Biochemist: What are the two sequences?

Structural biologist: The target is an RsaL-like HTH domain-containing protein from Rhodocyclales: MARKGRAKVCKAITDPQTYRQATGLNQSAFWAPLGVTQSGGSRYESTGRAIPTPVALLLVLRDQGIINDEILEEARRTVDASRG

The starting binder is an antibody Fv, numbered sequentially along each chain: VH: DVQLQESGPSLVKPSQTLSLTCSVTGDSVTSFDWSWIRKFPGNRLEYMGYVLSSGRPNYNPSLKSRISITRDTSKNQYYLDLNSVTTEDTATYYCANLYLGYWGQGTLVTVSA VL: DIVLTQSPATLSVTPGNSVSLSCRASQSVGSGVHWYQQKSHESPRLLIKAASILQSGIPSRFSGSGSGTDFTLSINSVETEDFGMYFCQQSRKSNLTFGGGTKLEIK

Folding the sequences together gives this model.
């Protein structure tokens, strides 16, 4: 059955803990490439916390394979160089 | 429209370096990440590596000791160099932007004595 | 490395019938699987991005589904121009990998 007019829900946003556990990564390894500390990631994985839009966008792009952690690391080098 | 075209030799002898050029038209070679992919006889595709928009390469670990991917922004081209080739490197070689789905026509390179 | 296993290796179909092609990843890749068609003597053609996003210009009889480790490309009412090789590819990890392919051929 063809889907009609609805954007796909990203499980990394709606249930980040279960999503992360399926990757086999601990919280530090999963969240740090996105610029999120382990404790920040733990907070997003508990109930009731909204993931900020910038982080949510990165989660979607990584889930879709548009970016990956190596690309994110390269971007982080540019961020560090830009802050000098 | 972005177009990609591979060029280089169709025959290379074992132990030599295979060198290919990808010419990019319709956009700058600095605008995207650009890949080299090869297809072996028997229809197996292998990612070889890419050059990031920054100019930094990423390589398939199985090729890391033999591969170099570089670019020349003034010519709007990027390159593949594969050292110490054997007959197992016989394949059709493609340049590509995998995110946007742009591929060159492919060039068959045969490695034989 | 993430291994992508495509099945079946060959799929024979009569035009007009529908088919499903399987791609299974050795570890979770989220939705980061893409589908390509390659006909003889042609370059691969991107059909589906990110498991389910149909590329512009691709007929709507193509669709994709799945996430995590199990992915499906579906072709409703196969047409004669659809015969050829189909590959899945993951980009969730930087060492990009392709599946071994499924050959779709006329029955």
């Amino acid at each position: 059955m063809a889907r009609k007019g609805r954007a796909k829900v990203c499980k990394a946003i709606t249930d980040p803990q279960t999503y992360r556990q399926a990757t086999g990564l601990n919280q530090s390894a999963f969240w740090a490439p996105l610029g999120v500390t382990q404790s920040g990631g733990s907070r997003y994985e508990s109930t009731g916390r909204a993931i900020p839009t910038p982080v949510a966008l990165l989660l979607v792009l990584r889930d879709q394979g548009i970016i990956n952690d190596e690309i994110l690391e390269e971007a982080r080098r540019t961020v560090d160089a830009s802050r000098g | 429209d972005v177009q990609l075209q591979e060029s280089g030799p169709s025959l290379v002898k074992p132990s030599q370096t295979l060198s290919l050029t990808c010419s990019v038209t319709g956009d700058s070679v600095t605008s995207f990440d650009w890949s080299w992919i090869r297809k072996f006889p028997g229809n197996r595709l292998e990612y070889m590596g890419y050059v990031l928009s920054s100019g930094r390469p990423n390589y398939n670990p199985s090729l890391k000791s033999r591969i170099s991917i570089t670019r020349d922004t003034s010519k709007n081209q990027y390159y593949l160099d594969l050292n110490s080739v054997t007959t197992e490197d016989t394949a059709t070689y493609y340049c590509a932007n995998l995110y946007l789905g742009y591929w060159g026509q492919g060039t068959l390179v045969t490695v034989s004595a | 490395d993430i291994v992508l296993t495509q099945s079946p290796a060959t799929l024979s179909v009569t035009p007009g019938n529908s088919v499903s092609l399987s791609c299974r990843a050795s570890q979770s890749v989220g939705s980061g699987v893409h589908w390509y068609q390659q006909k003889s003597h042609e370059s691969p053609r991107l059909l589906i991005k990110a498991a389910s996003i149909l590329q512009s210009g691709i007929p709507s009889r193509f669709s994709g589904s799945g996430s995590g480790t199990d992915f499906t490309l579906s072709i409703n009412s196969v047409e004669t121009e659809d015969f050829g090789m189909y590959f899945c590819q993951q980009s969730r990890k930087s060492n990009l990998t392709f599946g071994g392919g499924t050959k779709l051929e006329i029955k």

Biochemist: Where does it sit?

Structural biologist: Light-chain loops meet the target's helical Arg62, Asp63 and Gln64 and the loop after them, while heavy-chain CDR-H2 faces helical Glu70, Glu74 and Arg77. All structures and binding outcomes here are computer predictions, with no measurements behind them.

Biochemist: What does the first trial, heavy-chain R56S + light-chain G32Q, do?

Structural biologist: It ranks worse, with no reliable placement on the target. Heavy-chain Arg56 had a salt bridge to target Glu74, and light-chain Gly32 a backbone hydrogen bond to target Asp63. Losing the charge or crowding that backbone could be responsible.

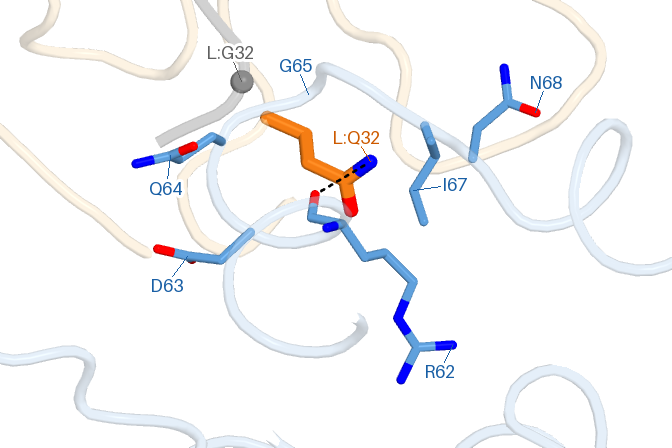
Light-chain G32Q beside target Asp63, Gln64 and Gly65, with the old side chain gray, the new one orange and target residues blue. The close-ups each come from a single predicted structure, whose polar contacts are dashed; only those that persist from model to model count as bonds in the text.

Biochemist: And light-chain G30N + G32S, both in CDR-L1?

Structural biologist: The modelled interaction gets weaker. Gly30 only grazed target Tyr19 and Asp63, and the variant's position is uncertain. This loop may need glycine's flexibility or small size at one or both sites.

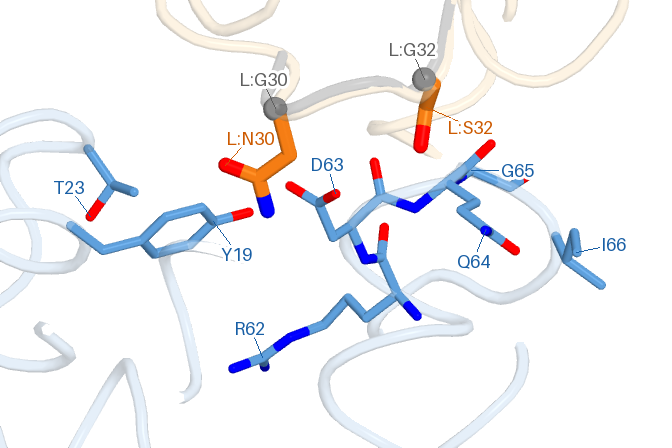
Light-chain G30N + G32S, overlaid on the earlier pose, near target Tyr19, Asp63 and Gln64.

Biochemist: What about light-chain S31V alone?

Structural biologist: It is predicted to diminish binding. Ser31 hydrogen-bonded to target Asp63 through both backbone and side chain. Valine has no hydroxyl to offer a carboxylate, which may explain why no convincing complex emerges.

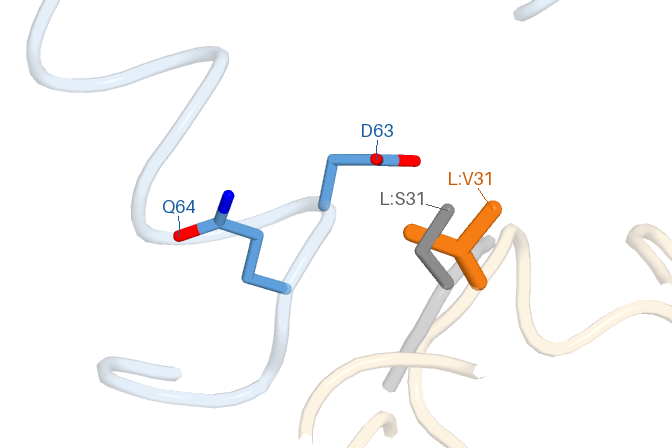
Light-chain S31V, overlaid on the earlier pose, beside target Asp63 and Gln64.

Biochemist: How does heavy-chain F32H + light-chain R92F fare?

Structural biologist: It ranks far better and becomes the best design so far. In CDR-L3, Arg92 pressed against target Arg62, positive against positive. Phe92 lies against Arg62 and Thr23, and light-chain Ser28 now reaches target Ala22. Replacing repulsion with aromatic packing is a plausible cause, since neither residue at heavy-chain position 32 makes lasting contact, but the substitutions aren't tested separately.

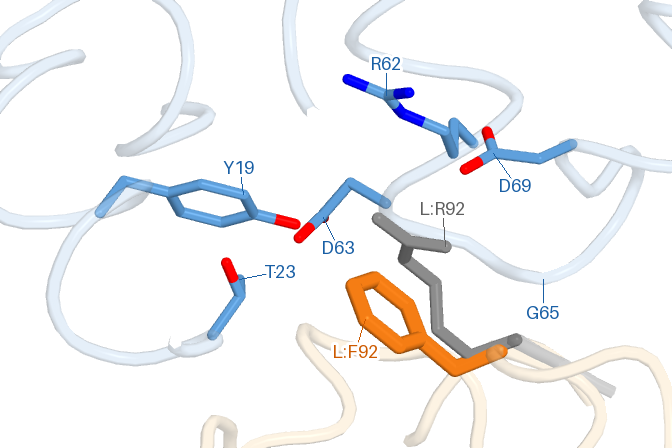
Light-chain R92F among target Tyr19, Thr23 and Arg62.

Biochemist: On that background, heavy-chain L52M + light-chain V29I?

Structural biologist: The ranking is essentially unchanged, so neither is kept. Heavy-chain Met52 touches target Glu70 as well as leucine's partner Glu74, and light-chain Ser94 gains a hydrogen bond to Glu70. Light-chain Ile29, like valine, just brushes target Asp63. The extra contacts bring no evident benefit.

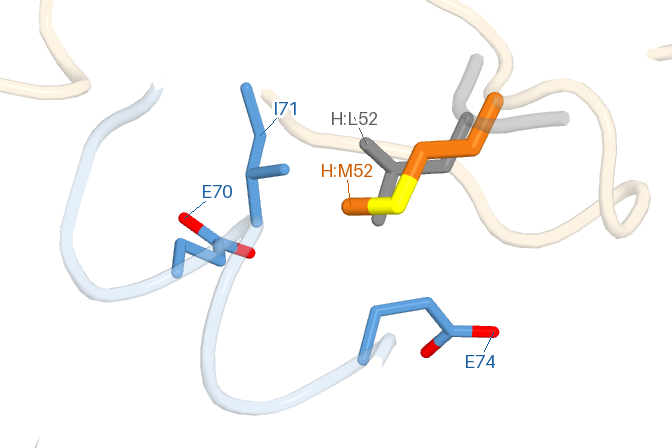
Heavy-chain L52M beside target Glu70, Ile71 and Glu74.

Biochemist: And heavy-chain R56P + light-chain S31Y?

Structural biologist: The modelled interaction gets much weaker, with no dependable pose. Proline cannot replace arginine's salt bridge to target Glu74, and tyrosine is probably too large for serine's place against target Asp63.

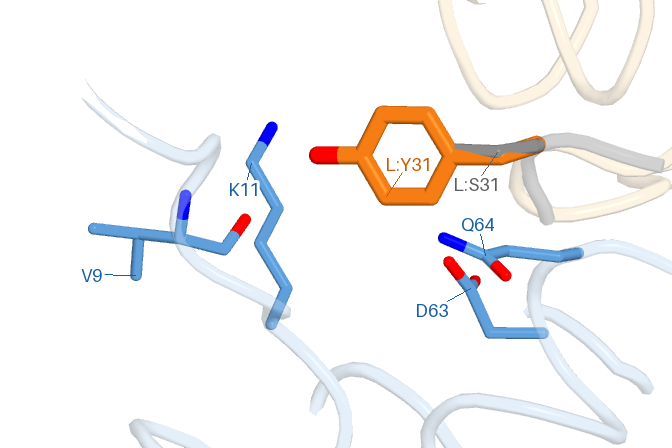
Light-chain S31Y, overlaid on the earlier pose, near target Lys11, Asp63 and Gln64.

Biochemist: What happens with light-chain H34Q + A50L?

Structural biologist: That pair is far inferior by the score. Ala50, in CDR-L2, rested against target Gln64, while His34 skimmed Gln64 and Gly65. Leucine may overfill the space, though the placement is too uncertain to show it.

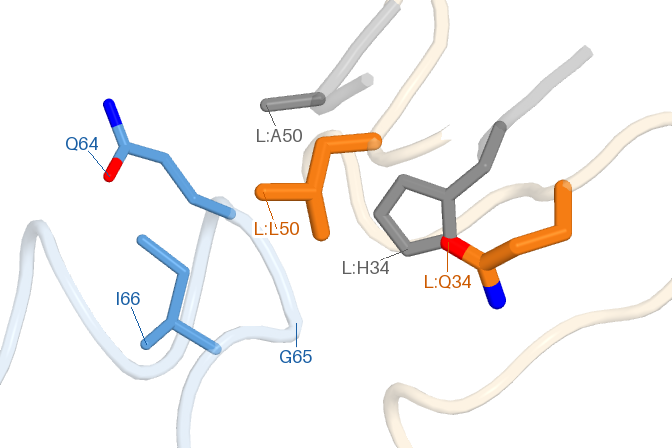
Light-chain H34Q + A50L near target Gln64, Gly65 and Ile66.

Biochemist: Light-chain Q27H + G32Y?

Structural biologist: It ranks far worse and finds no settled pose. Gln27 hardly touched target Thr23, so I suspect the ring introduced at position 32, where the backbone approaches target Asp63.

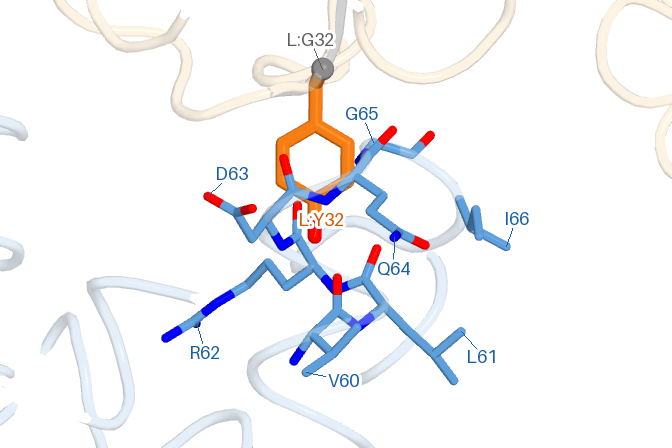
Light-chain G32Y, overlaid on the earlier pose, beside target Arg62, Asp63 and Gln64.

Biochemist: What about light-chain G30N + S94H?

Structural biologist: Predicted binding diminishes sharply, and the complex is poorly defined. Gly30 lightly touched target Tyr19 and Asp63, and Ser94 target Asn68 and Glu70. Both replacements add bulk, but such faint contacts don't explain the drop.

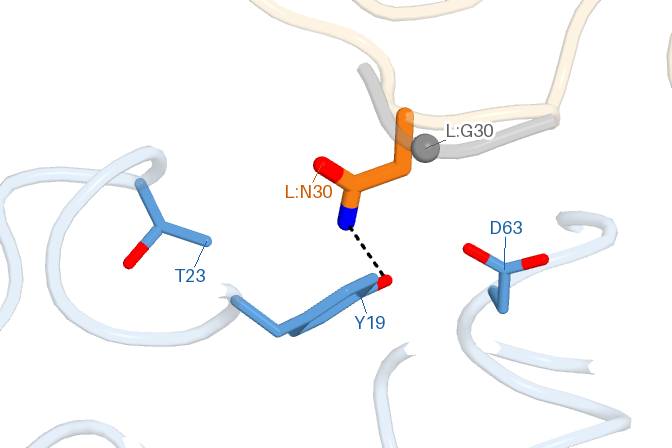
Light-chain G30N near target Tyr19, Thr23 and Asp63.

Biochemist: And heavy-chain N58Y + light-chain A50L?

Structural biologist: This ranks much worse, without a trustworthy pose. Heavy-chain Asn58 hydrogen-bonded to target Glu70, and tyrosine may be too long to do so. Leucine by target Gln64 is again a suspect, though never tested alone.

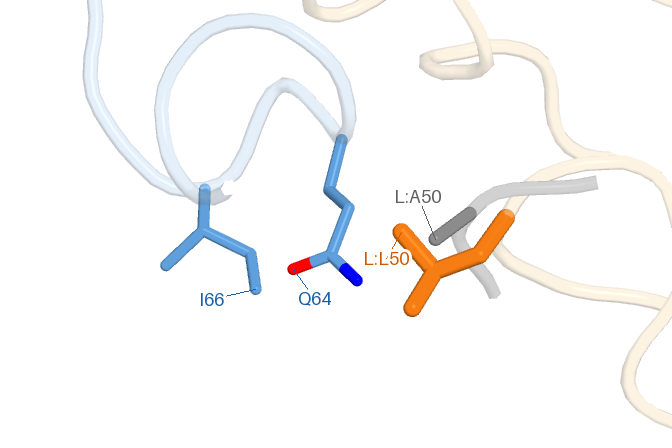
Light-chain A50L beside target Gln64 and Ile66.

Biochemist: What comes of heavy-chain N58S + light-chain K93R?

Structural biologist: The modelled interaction gets stronger, and both are carried forward. Heavy-chain Ser58 keeps the hydrogen bond to target Glu70. Light-chain Lys93 only grazed target Leu25, whereas arginine lies against it and hydrogen-bonds to the Thr23 backbone. Light-chain Ser28 adds a backbone bond to target Ala22 and Phe92 reaches target Tyr19, although heavy-chain Ser54 loses its packing against Glu74. Arginine's reach may help, but the credit belongs to the pair.

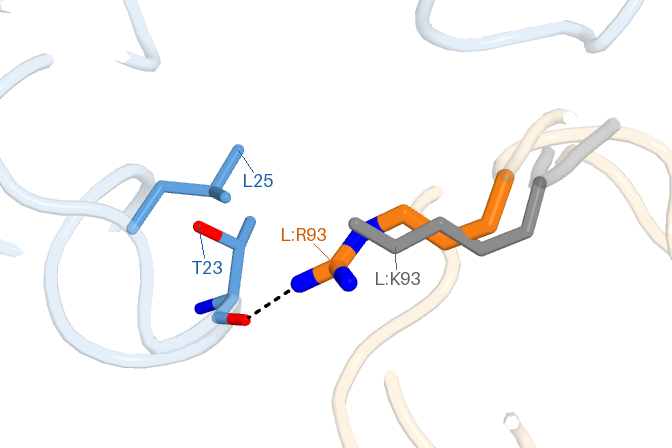
Light-chain K93R beside target Thr23 and Leu25.

Biochemist: From there, light-chain A50G + R93L?

Structural biologist: It is markedly inferior by the score. Gly50 barely reaches target Gln64, and Leu93, whose side chain cannot hydrogen-bond, loses hold of target Thr23 and Leu25. Light-chain Ser91 and Phe92 also lose packing against target Gly65 and Asp63, respectively. Either substitution could be loosening the interface.

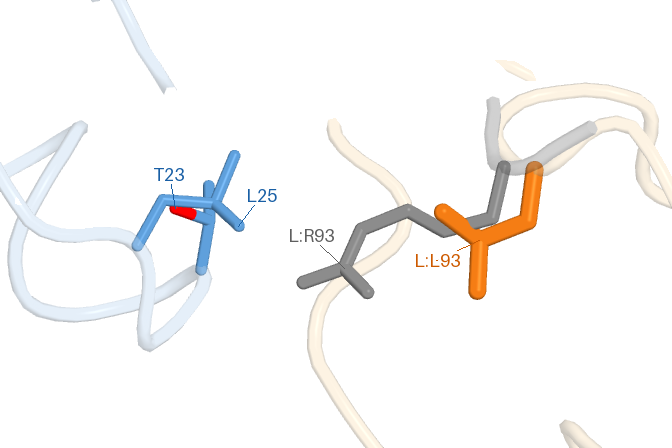
Light-chain R93L near target Thr23 and Leu25.

Biochemist: How about light-chain S31F + G32K?

Structural biologist: It ranks far below the best design so far, with no credible placement. Lysine might seem to suit target Asp63, but the existing hydrogen bonds rely on a close backbone approach and serine's hydroxyl, which these large residues probably disrupt.

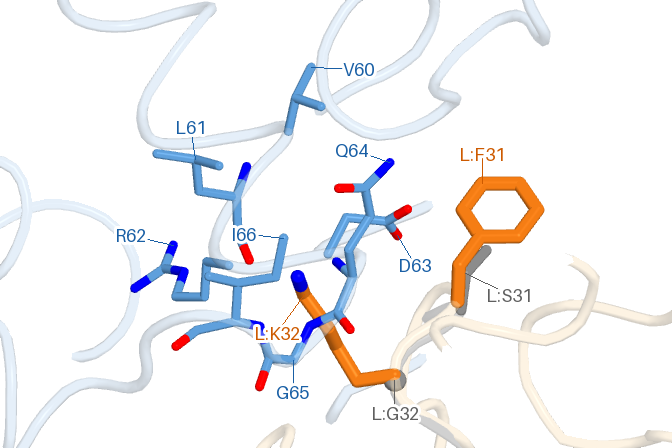
Light-chain S31F + G32K, overlaid on the earlier pose, around target Arg62, Asp63 and Gln64.

Biochemist: And heavy-chain D33S alone?

Structural biologist: It is predicted to boost binding and is kept. In CDR-H1, Asp33 only brushed target Ile71, and serine makes no persistent contact, so contacts don't explain the gain. Removing a negative charge near the target's acidic Glu70 and Glu74 may help.

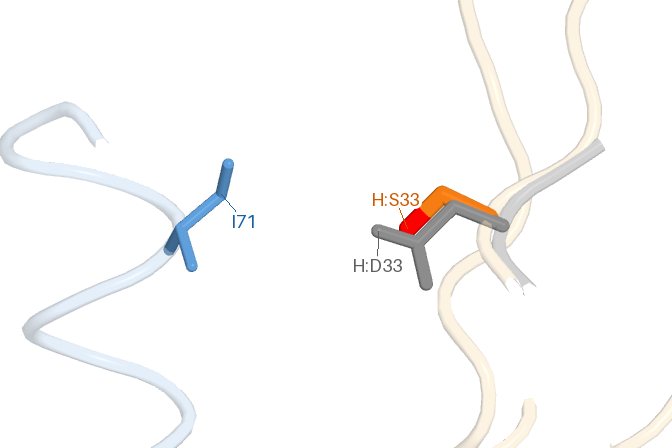
Heavy-chain D33S near target Ile71.

Biochemist: What does light-chain S31L + G32Y do?

Structural biologist: The modelled interaction becomes far weaker, and the pose is unresolved. Two bulky side chains replace the small residues that hydrogen-bonded to target Asp63, presumably keeping the loop away.

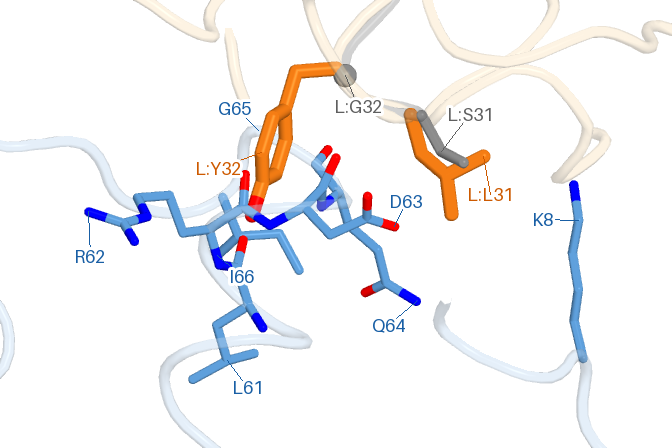
Light-chain S31L + G32Y, overlaid on the earlier pose, around target Asp63, Gln64 and Gly65.

Biochemist: Which design is best overall?

Structural biologist: The one with heavy-chain F32H + D33S + N58S and light-chain R92F + K93R. It ranks far better than the start, and its interface is confidently predicted: VH: DVQLQESGPSLVKPSQTLSLTCSVTGDSVTSHSWSWIRKFPGNRLEYMGYVLSSGRPSYNPSLKSRISITRDTSKNQYYLDLNSVTTEDTATYYCANLYLGYWGQGTLVTVSA VL: DIVLTQSPATLSVTPGNSVSLSCRASQSVGSGVHWYQQKSHESPRLLIKAASILQSGIPSRFSGSGSGTDFTLSINSVETEDFGMYFCQQSFRSNLTFGGGTKLEIK

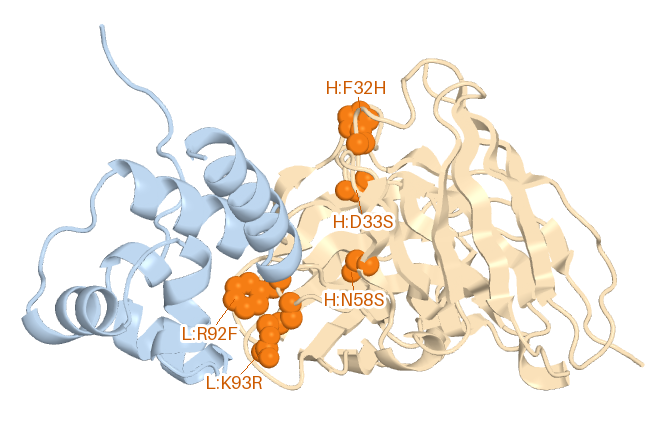
The final complex, with the target pale blue, the binder pale orange and side chains that differ from the start as orange spheres.

Biochemist: So what does this target want from a binder?

Structural biologist: The predictions favor light-chain Ser31 and Gly32 hydrogen-bonding to target Asp63, with alanine at 50 against Gln64. They favor an aromatic ring at light-chain 92 against target Tyr19, Thr23 and Arg62, and arginine at 93 reaching the Thr23 backbone and Leu25.

On the heavy chain, the favored design offers Ser54 and Arg56 to target Glu74, a small hydrogen-bonding residue at 58 to Glu70, Tyr99 to Ile66, and neutral serine at 33.

The predictions argue against bulk at light-chain 30 to 32 or 50, positive charge facing target Arg62, negative charge at heavy-chain 33, and losing the Glu74 salt bridge. Only light-chain S31V and heavy-chain D33S are tested alone, so the other preferences are less certain.